Antibody Fv design against an archaeal protein-L-isoaspartate O-methyltransferase

The target was an archaeal protein-L-isoaspartate O-methyltransferase, an enzyme that helps repair damaged aspartyl residues in proteins. The site lay toward its C-terminus and took in helices, strands and connecting loops.

Target sequence: MRSNLDLIAHLFDAGYADARIAEAMRKVDRAQFVPASLTPNAYIDSPLPIGHGQTISAPGVVALMSKLLDVKAGMTVLEIGSGSGYQAAILAELVGKRGKIITIERIEWLSAAAKSNCERAGYKNIEFIHGDGSKGYAKNAPYSRIIVTAAAREVPKALTAQLAEGGKLVIPVGQPYRQDLLVIDKLAGGVLKTERSIPVVFVPLIEGY

Starting heavy chain (HC) and light chain (LC): VH: EVQLVESGGGLVQPGGSLRLSCAASGFNIREFSMHWVRQAPGKGLEWVGLIYLYKGEIIYDPKFQDRATISADNSKNTAYLQMNSLRAEDTAVYYCARIDLSILAYWGQGTLVTVSS VL: DIQMTQSPSSLSASVGDRVTITCRASRDISDQLNWYQQKPGKAPKVLIYYTDILFEGVPSRFSGSGSGTDYTLTISSLQPEDFATYYCLQNREGPQTFGQGTKVEIK

The predicted pose of the binder on its target:
Amino acid sequence: MRSNLDLIAHLFDAGYADARIAEAMRKVDRAQFVPASLTPNAYIDSPLPIGHGQTISAPGVVALMSKLLDVKAGMTVLEIGSGSGYQAAILAELVGKRGKIITIERIEWLSAAAKSNCERAGYKNIEFIHGDGSKGYAKNAPYSRIIVTAAAREVPKALTAQLAEGGKLVIPVGQPYRQDLLVIDKLAGGVLKTERSIPVVFVPLIEGY
Amino acid sequence: EVQLVESGGGLVQPGGSLRLSCAASGFNIREFSMHWVRQAPGKGLEWVGLIYLYKGEIIYDPKFQDRATISADNSKNTAYLQMNSLRAEDTAVYYCARIDLSILAYWGQGTLVTVSS
Amino acid sequence: DIQMTQSPSSLSASVGDRVTITCRASRDISDQLNWYQQKPGKAPKVLIYYTDILFEGVPSRFSGSGSGTDYTLTISSLQPEDFATYYCLQNREGPQTFGQGTKVEIK
């Protein structure tokens, strides 16, 4: 794909994005979230390196996770793993100006880069936290939606605890480099329902800070 | 400030009925599941059921399902528990409670129902 | 239904003692176990949720632990205001179920 529009048309035709996800992604130019040396490749449906063993997720995966997460306007959303800020910016479009995104990144330079990317793109409703995402962020709990963009061996208890009643959590769980994408609903009374979606590959979620 | 106030308790004869109210303030009852919990004198806590208006769900403990009806009136921000065919063992303090963080974090003061001849 | 068996049903202890209360579920409840304190004539108050997370404002002398079917509430140094009845509650599956309670009395 040679443009953001071409990329989005591809994701829509492939079924990864619905109309609402596609509209949000049209407003978020992926080239602004990759290193300048990789700008010619920005619109390829593939992960790209962003330094120190980290990647920006493939656009198709970002679209699918956003669709599964089912974000509504006005929600407060927690993201674990800011990466380049690309997913956070798309979430910011979906929640609108009355919603809020809180994104946690373990790697300090990457958190600063994600913040810079989102600010340059004009997003003002994203709060960037440098810290251990496996513990969530209790200060702003509960969250209507939680998304994890790094692999976990199991679902962190803190994230299910901080999920609001009626909320959804989307998380890749499994072995390193071989995970299933889980969708977890918190039903009435706090009962959890888990569904498996597709196999995915993510960098590991690092705990212990 | 979240507050819950139960009312409608009192003395009733066996076989009778009562409707309890839980008036809520500080939040919209549509947004959270509202629970009823009872406690017989000197006994433990017993979950009766919930209503979750956002999803249109009403869930009961099966032991009450034939005799209890949980409902709500959004315009009054009030949840209700109707108990029918009351027996002496239904004598209890009845609490309403609201969920937060997957737990029953907010409770009313309770209302006493006494079933006696 | 998941049945919760709480023990002991009552205990007496002195101020400063370490108190341990256990709760056993009839099936795995995957850490969805909450602890409540109730004083006479009052509604229950939440202490701990998801096994070991202290609710806001709860003193740090309260702690929770456990997994699977076996869970524990610990009071590390009992205070005069801690005499009460303690209940566990599972919300892994509906209907939600309480343990029968543990009455803690101060000697």

Numbering is sequential along each chain, and residues without an HC or LC label belong to the target. All structures and binding changes came from computation, with nothing measured at the bench. In the starting model, the HC met P142, E165 and K186, the LC met K157, T160 and A161, and both reached the A188 to L192 turn. Each trial was compared with the parent sequence, meaning the best design up to that point.

Trial 1 made the replacement LC Y50H, and the modelled interaction got weaker. Histidine packed against K157, T160 and A161 just as tyrosine had, and LC Y49 gained contact with A161. The contacts did not explain the loss, though the smaller, more polar ring may have covered this patch less well.

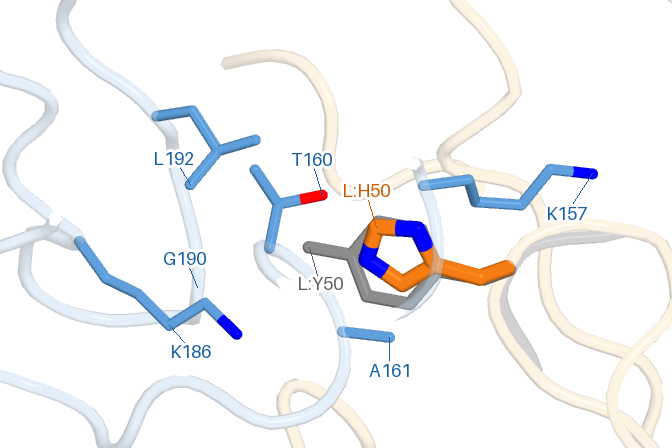
LC Y50H near K157, T160 and A161, with the old side chain gray, the new one orange and target residues blue. Each close-up shows one of several predicted models, with close polar atoms joined by dashes; the discussion ignores those that don't recur across predictions.

Trial 2 combined HC Y52F, L101Y and S102A with LC R92Y, and was computed to be strongly unfavorable. No reliable binding pose emerged. In the parent, HC Y52 had rested on E165 and A188, HC L101 had rested on P142, and HC S102 had hydrogen-bonded to K186. The loss could not be traced to any one replacement.

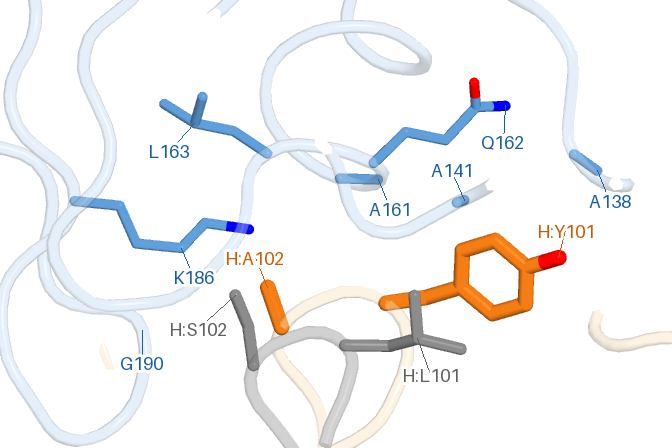
HC L101Y and S102A near A141, A161, Q162 and K186.

In trial 3, HC L101Y with LC T51S strengthened the modelled interaction, and this became the parent sequence. The tyrosine kept leucine's packing on P142, extended it to A141 and hydrogen-bonded to the A141 backbone. LC S51 hydrogen-bonded to K157, which threonine had only grazed, and the LC Y50 backbone also bonded to that lysine. Either replacement could have supplied the gain.

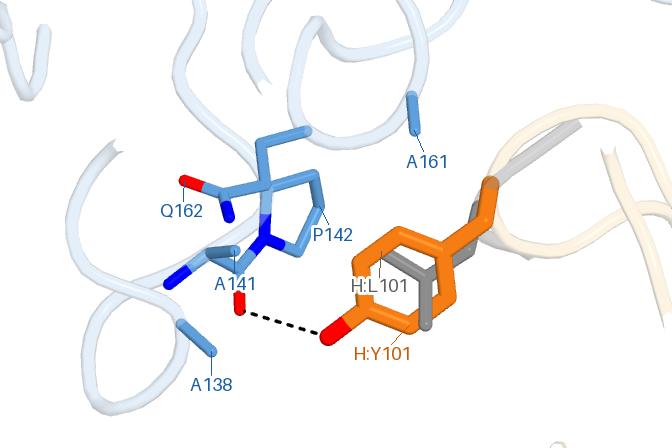
HC L101Y near A138, A141 and P142.

Trial 4 introduced HC Y54K, HC I99L and LC G94L. The modelled interaction got stronger, and all three were carried forward. HC position 54 had no stable target contact before or after, and HC L99 lay against E165 and G189 as isoleucine had. The clearest difference was LC L94, which packed on V191 where glycine had hardly reached. That hydrophobic pairing was a plausible source of the gain, but was not tested alone.

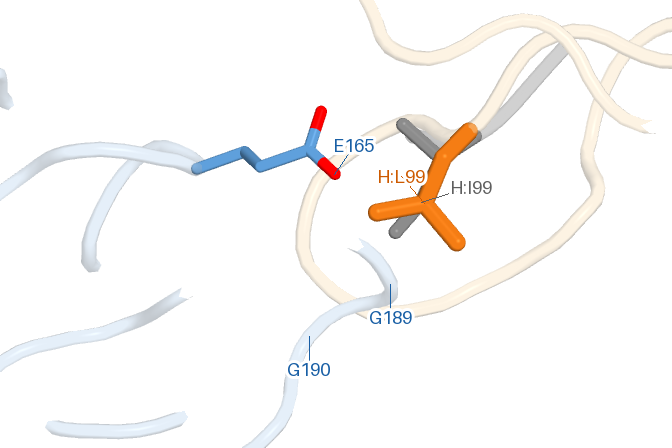
HC I99L near E165, G189 and G190.

Trial 5 paired HC S102A with LC R92Y and was computed to be unfavorable. Without the serine hydroxyl, HC position 102 lost its hydrogen bond to K186. LC Y92 only brushed V191, whereas arginine had brushed both V191 and L192, so the ring offered no new packing in return.

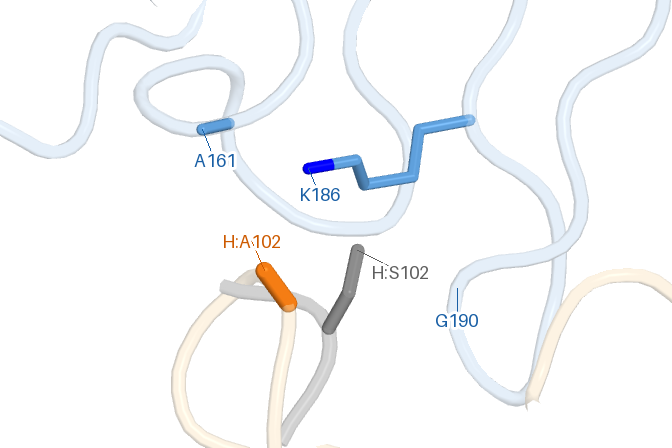
HC S102A near A161, K186 and G190.

With HC E31N, LC Q32H and LC R92Y in trial 6, the modelled interaction weakened. LC H32 still packed on L192 but lacked glutamine's hydrogen bond to the G190 backbone, and the bond from LC N91 to the G189 backbone also disappeared. HC position 31 stayed off the target, and LC Y92 remained marginal. Poorer hydrogen bonding to the turn was a likely cause.

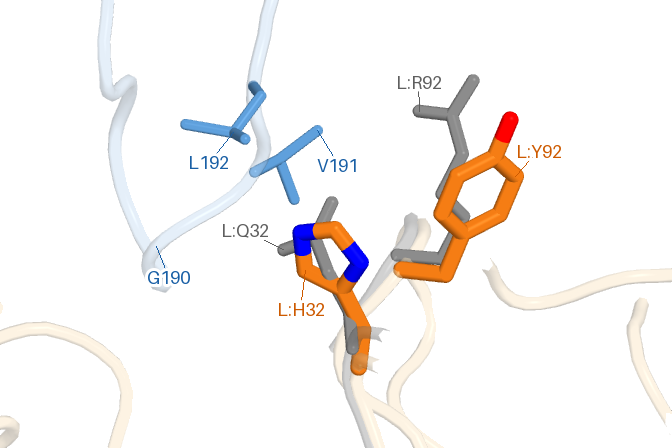
LC Q32H and R92Y near G190, V191 and L192.

Trial 7 changed only HC S33N, and the computed effect was severely unfavorable. The complex no longer had a dependable pose. Serine had hydrogen-bonded to E165 through both its backbone and its hydroxyl. Asparagine can also donate hydrogen bonds, so its greater size and different geometry probably did not fit this spot.

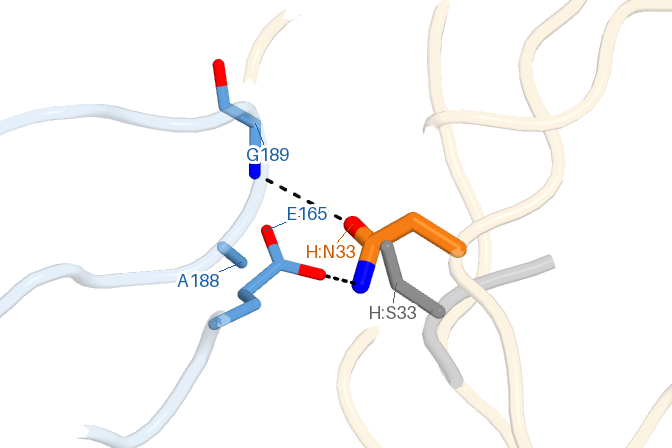
HC S33N near E165, A188 and G189.

Trial 8 brought together HC E31N, Y52F and S102A with LC F55Y. The set was computed to be favorable and became the parent sequence. HC F52 gave up the hydrogen bond that tyrosine made to the E165 backbone in the parent, but packed on G166 as well as E165 and A188. HC N31 came lightly against E165, perhaps removing a repulsion between glutamates, while LC Y55 stayed clear of the target.

HC A102 again lost the bond to K186, but this time the HC Y101 backbone bonded to that lysine, and Y101 shifted its packing from A141 and P142 to A161. HC S33 also gained a bond to the G189 backbone. This rearrangement may explain why alanine was tolerated here, although no single replacement could be credited.

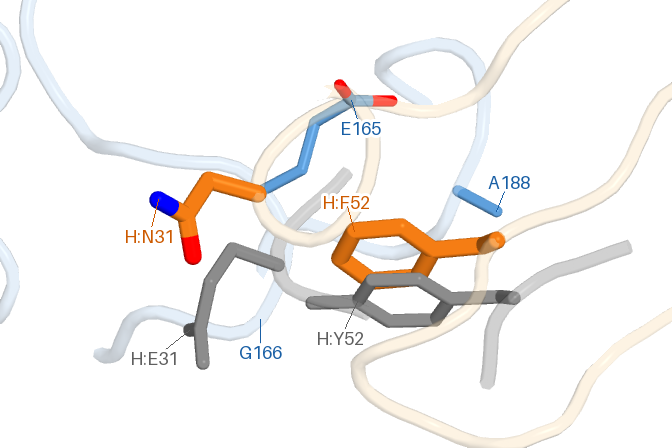
HC Y52F and E31N near E165, G166 and A188.

In trial 9, HC D100N with LC Q32H, R92Y and Q96L gave a weaker modelled interaction. The two glutamines had bonded to the backbones of G190 and G189, and neither histidine nor leucine did so. LC Y50 also lost a hydrogen bond to T160. HC N100 and LC Y92 added no firm contact, and renewed packing of HC Y101 on A141 apparently did not compensate.

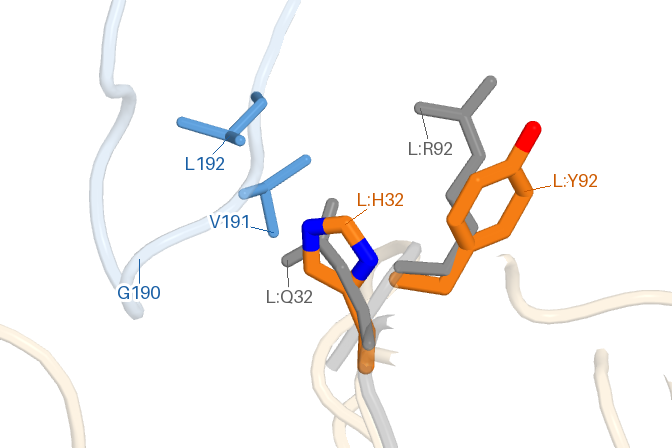
LC Q32H and R92Y near G190, V191 and L192.

Trial 10 combined HC S33D with LC D31T, Y49L and Y50R, which was computed to be highly unfavorable. No trustworthy pose remained. Judging from the parent, aspartate would have faced the like-charged E165, arginine would have faced the like-charged K157, and threonine could not have kept the LC D31 salt bridge to K157. LC Y49 had been only a fringe contact.

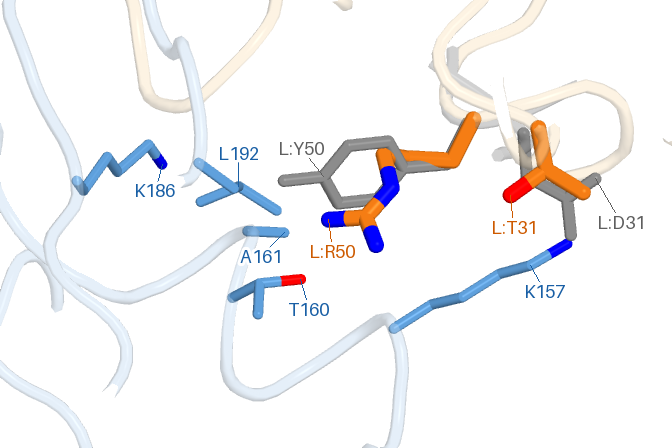
LC Y50R and D31T overlaid on the parent's pose, near K157, T160 and A161.

The modelled interaction got weaker in trial 11, with HC L99Y, LC N91V and LC R92V. HC Y99 reached beyond leucine's contacts to G190 and K186, hydrogen-bonding to the lysine, while HC Y101 traded its K186 bond for one to the A138 backbone. Both valines made only glancing contact. LC V91 lost asparagine's bond to G189, and LC Q32 let go of G190 and L192. The added bulk seemed a poor exchange for that hold on the turn.

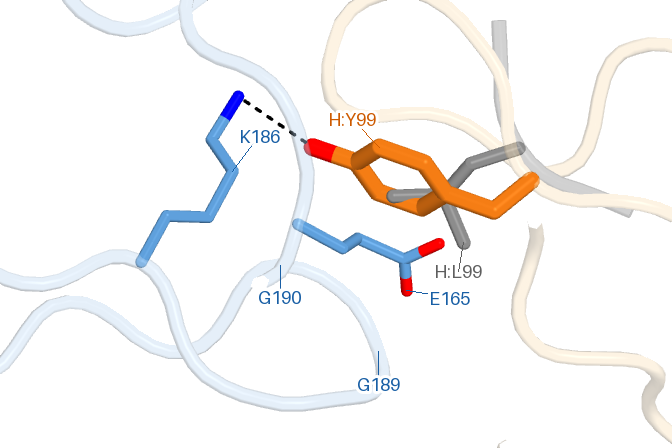
HC L99Y near E165, K186, G189 and G190.

Trial 12, HC I103A alone, was computed to be favorable and was carried forward. Neither side chain made stable contact with the target, so the contacts gave no explanation. An indirect effect on the shape of the HC CDR3 loop was possible.

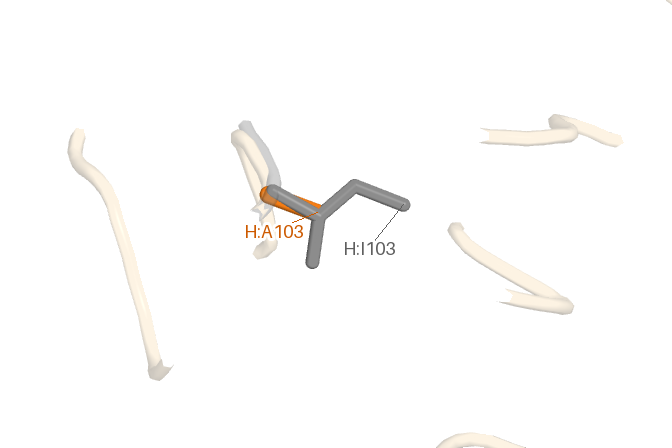
HC I103A, with no target residue close enough to be drawn.

Trial 13 made HC K55R with LC Q32N, R92Y and L94R. The modelled interaction was essentially unchanged, and the parent sequence was kept. HC R55 packed on G166 and bonded to its backbone, where lysine had scarcely touched. LC R94 retained packing on V191 and added a bond to the A188 backbone. The shorter LC N32 lost the G190 bond and most contact with L192, and LC Y92 stayed peripheral. Gains and losses may have cancelled.

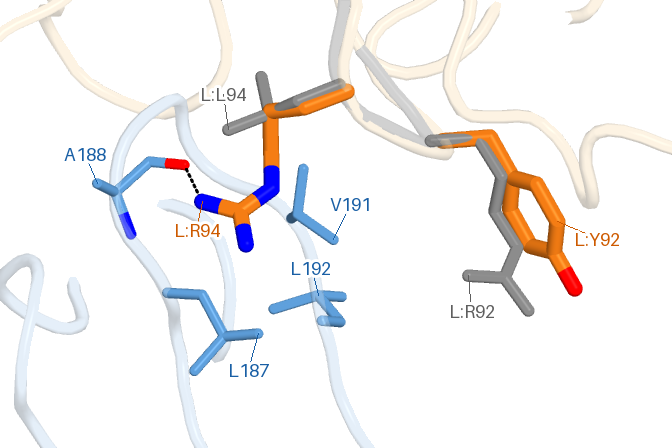
LC L94R and R92Y near A188, V191 and L192.

In trial 14, HC S33H and E57T with LC Y50N and E93Y made the modelled interaction much weaker. The pose could not be placed with confidence. HC E57 and LC E93 had been at the rim, so the likelier causes were a bulky ring at HC position 33 and the loss of the LC Y50 ring from K157, T160 and A161.

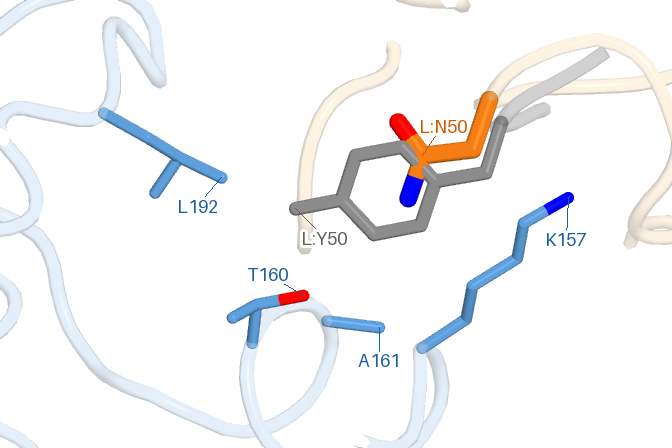
LC Y50N overlaid on the parent's pose, near K157, T160 and A161.

Trial 15 reverted HC L99I, with little computed effect, and the parent sequence stayed. Isoleucine packed on E165 but no longer on G189, while LC S51 regained a bond to K157. This suggested that HC I99L had contributed little to trial 4.

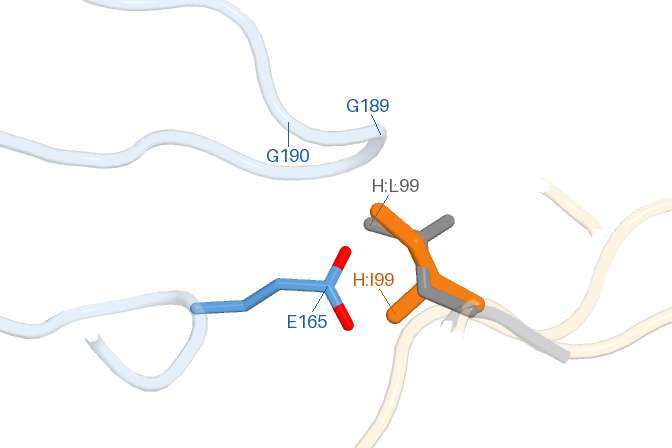
HC L99I near E165, G189 and G190.

The best design was that of trial 12, with a confidently modelled interface and predicted binding far stronger than at the start. It carried HC E31N, Y52F, Y54K, I99L, L101Y, S102A and I103A, and LC T51S, F55Y and G94L.

Final sequence: VH: EVQLVESGGGLVQPGGSLRLSCAASGFNIRNFSMHWVRQAPGKGLEWVGLIFLKKGEIIYDPKFQDRATISADNSKNTAYLQMNSLRAEDTAVYYCARLDYAALAYWGQGTLVTVSS VL: DIQMTQSPSSLSASVGDRVTITCRASRDISDQLNWYQQKPGKAPKVLIYYSDILYEGVPSRFSGSGSGTDYTLTISSLQPEDFATYYCLQNRELPQTFGQGTKVEIK

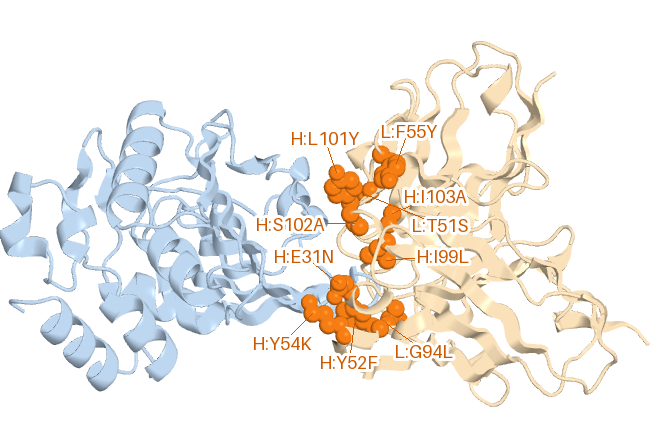
The final complex, with the target pale blue, the binder pale orange and side chains that differ from the start as orange spheres.

For this target, the predictions favored a small serine at HC 33 facing E165, and tyrosine at LC 50 over K157, T160 and A161, with acidic LC D31 and D52 pairing with K157. At the turn, they favored the amides LC Q32, N91 and Q96, which bonded to the exposed glycine backbone. Packing came from aromatic rings at HC 52 and 101, leucine or isoleucine at HC 99, and a side chain at LC 94 long enough to reach V191. K186 kept a hydrogen-bond partner in every accepted design.

The predictions argued most clearly against enlarging HC S33 or replacing LC Y50. From combined replacements, they also suggested avoiding like charges opposite E165 or K157 and preserving the amides at the turn. LC R92Y never appeared in an improved design, although it was never tested alone.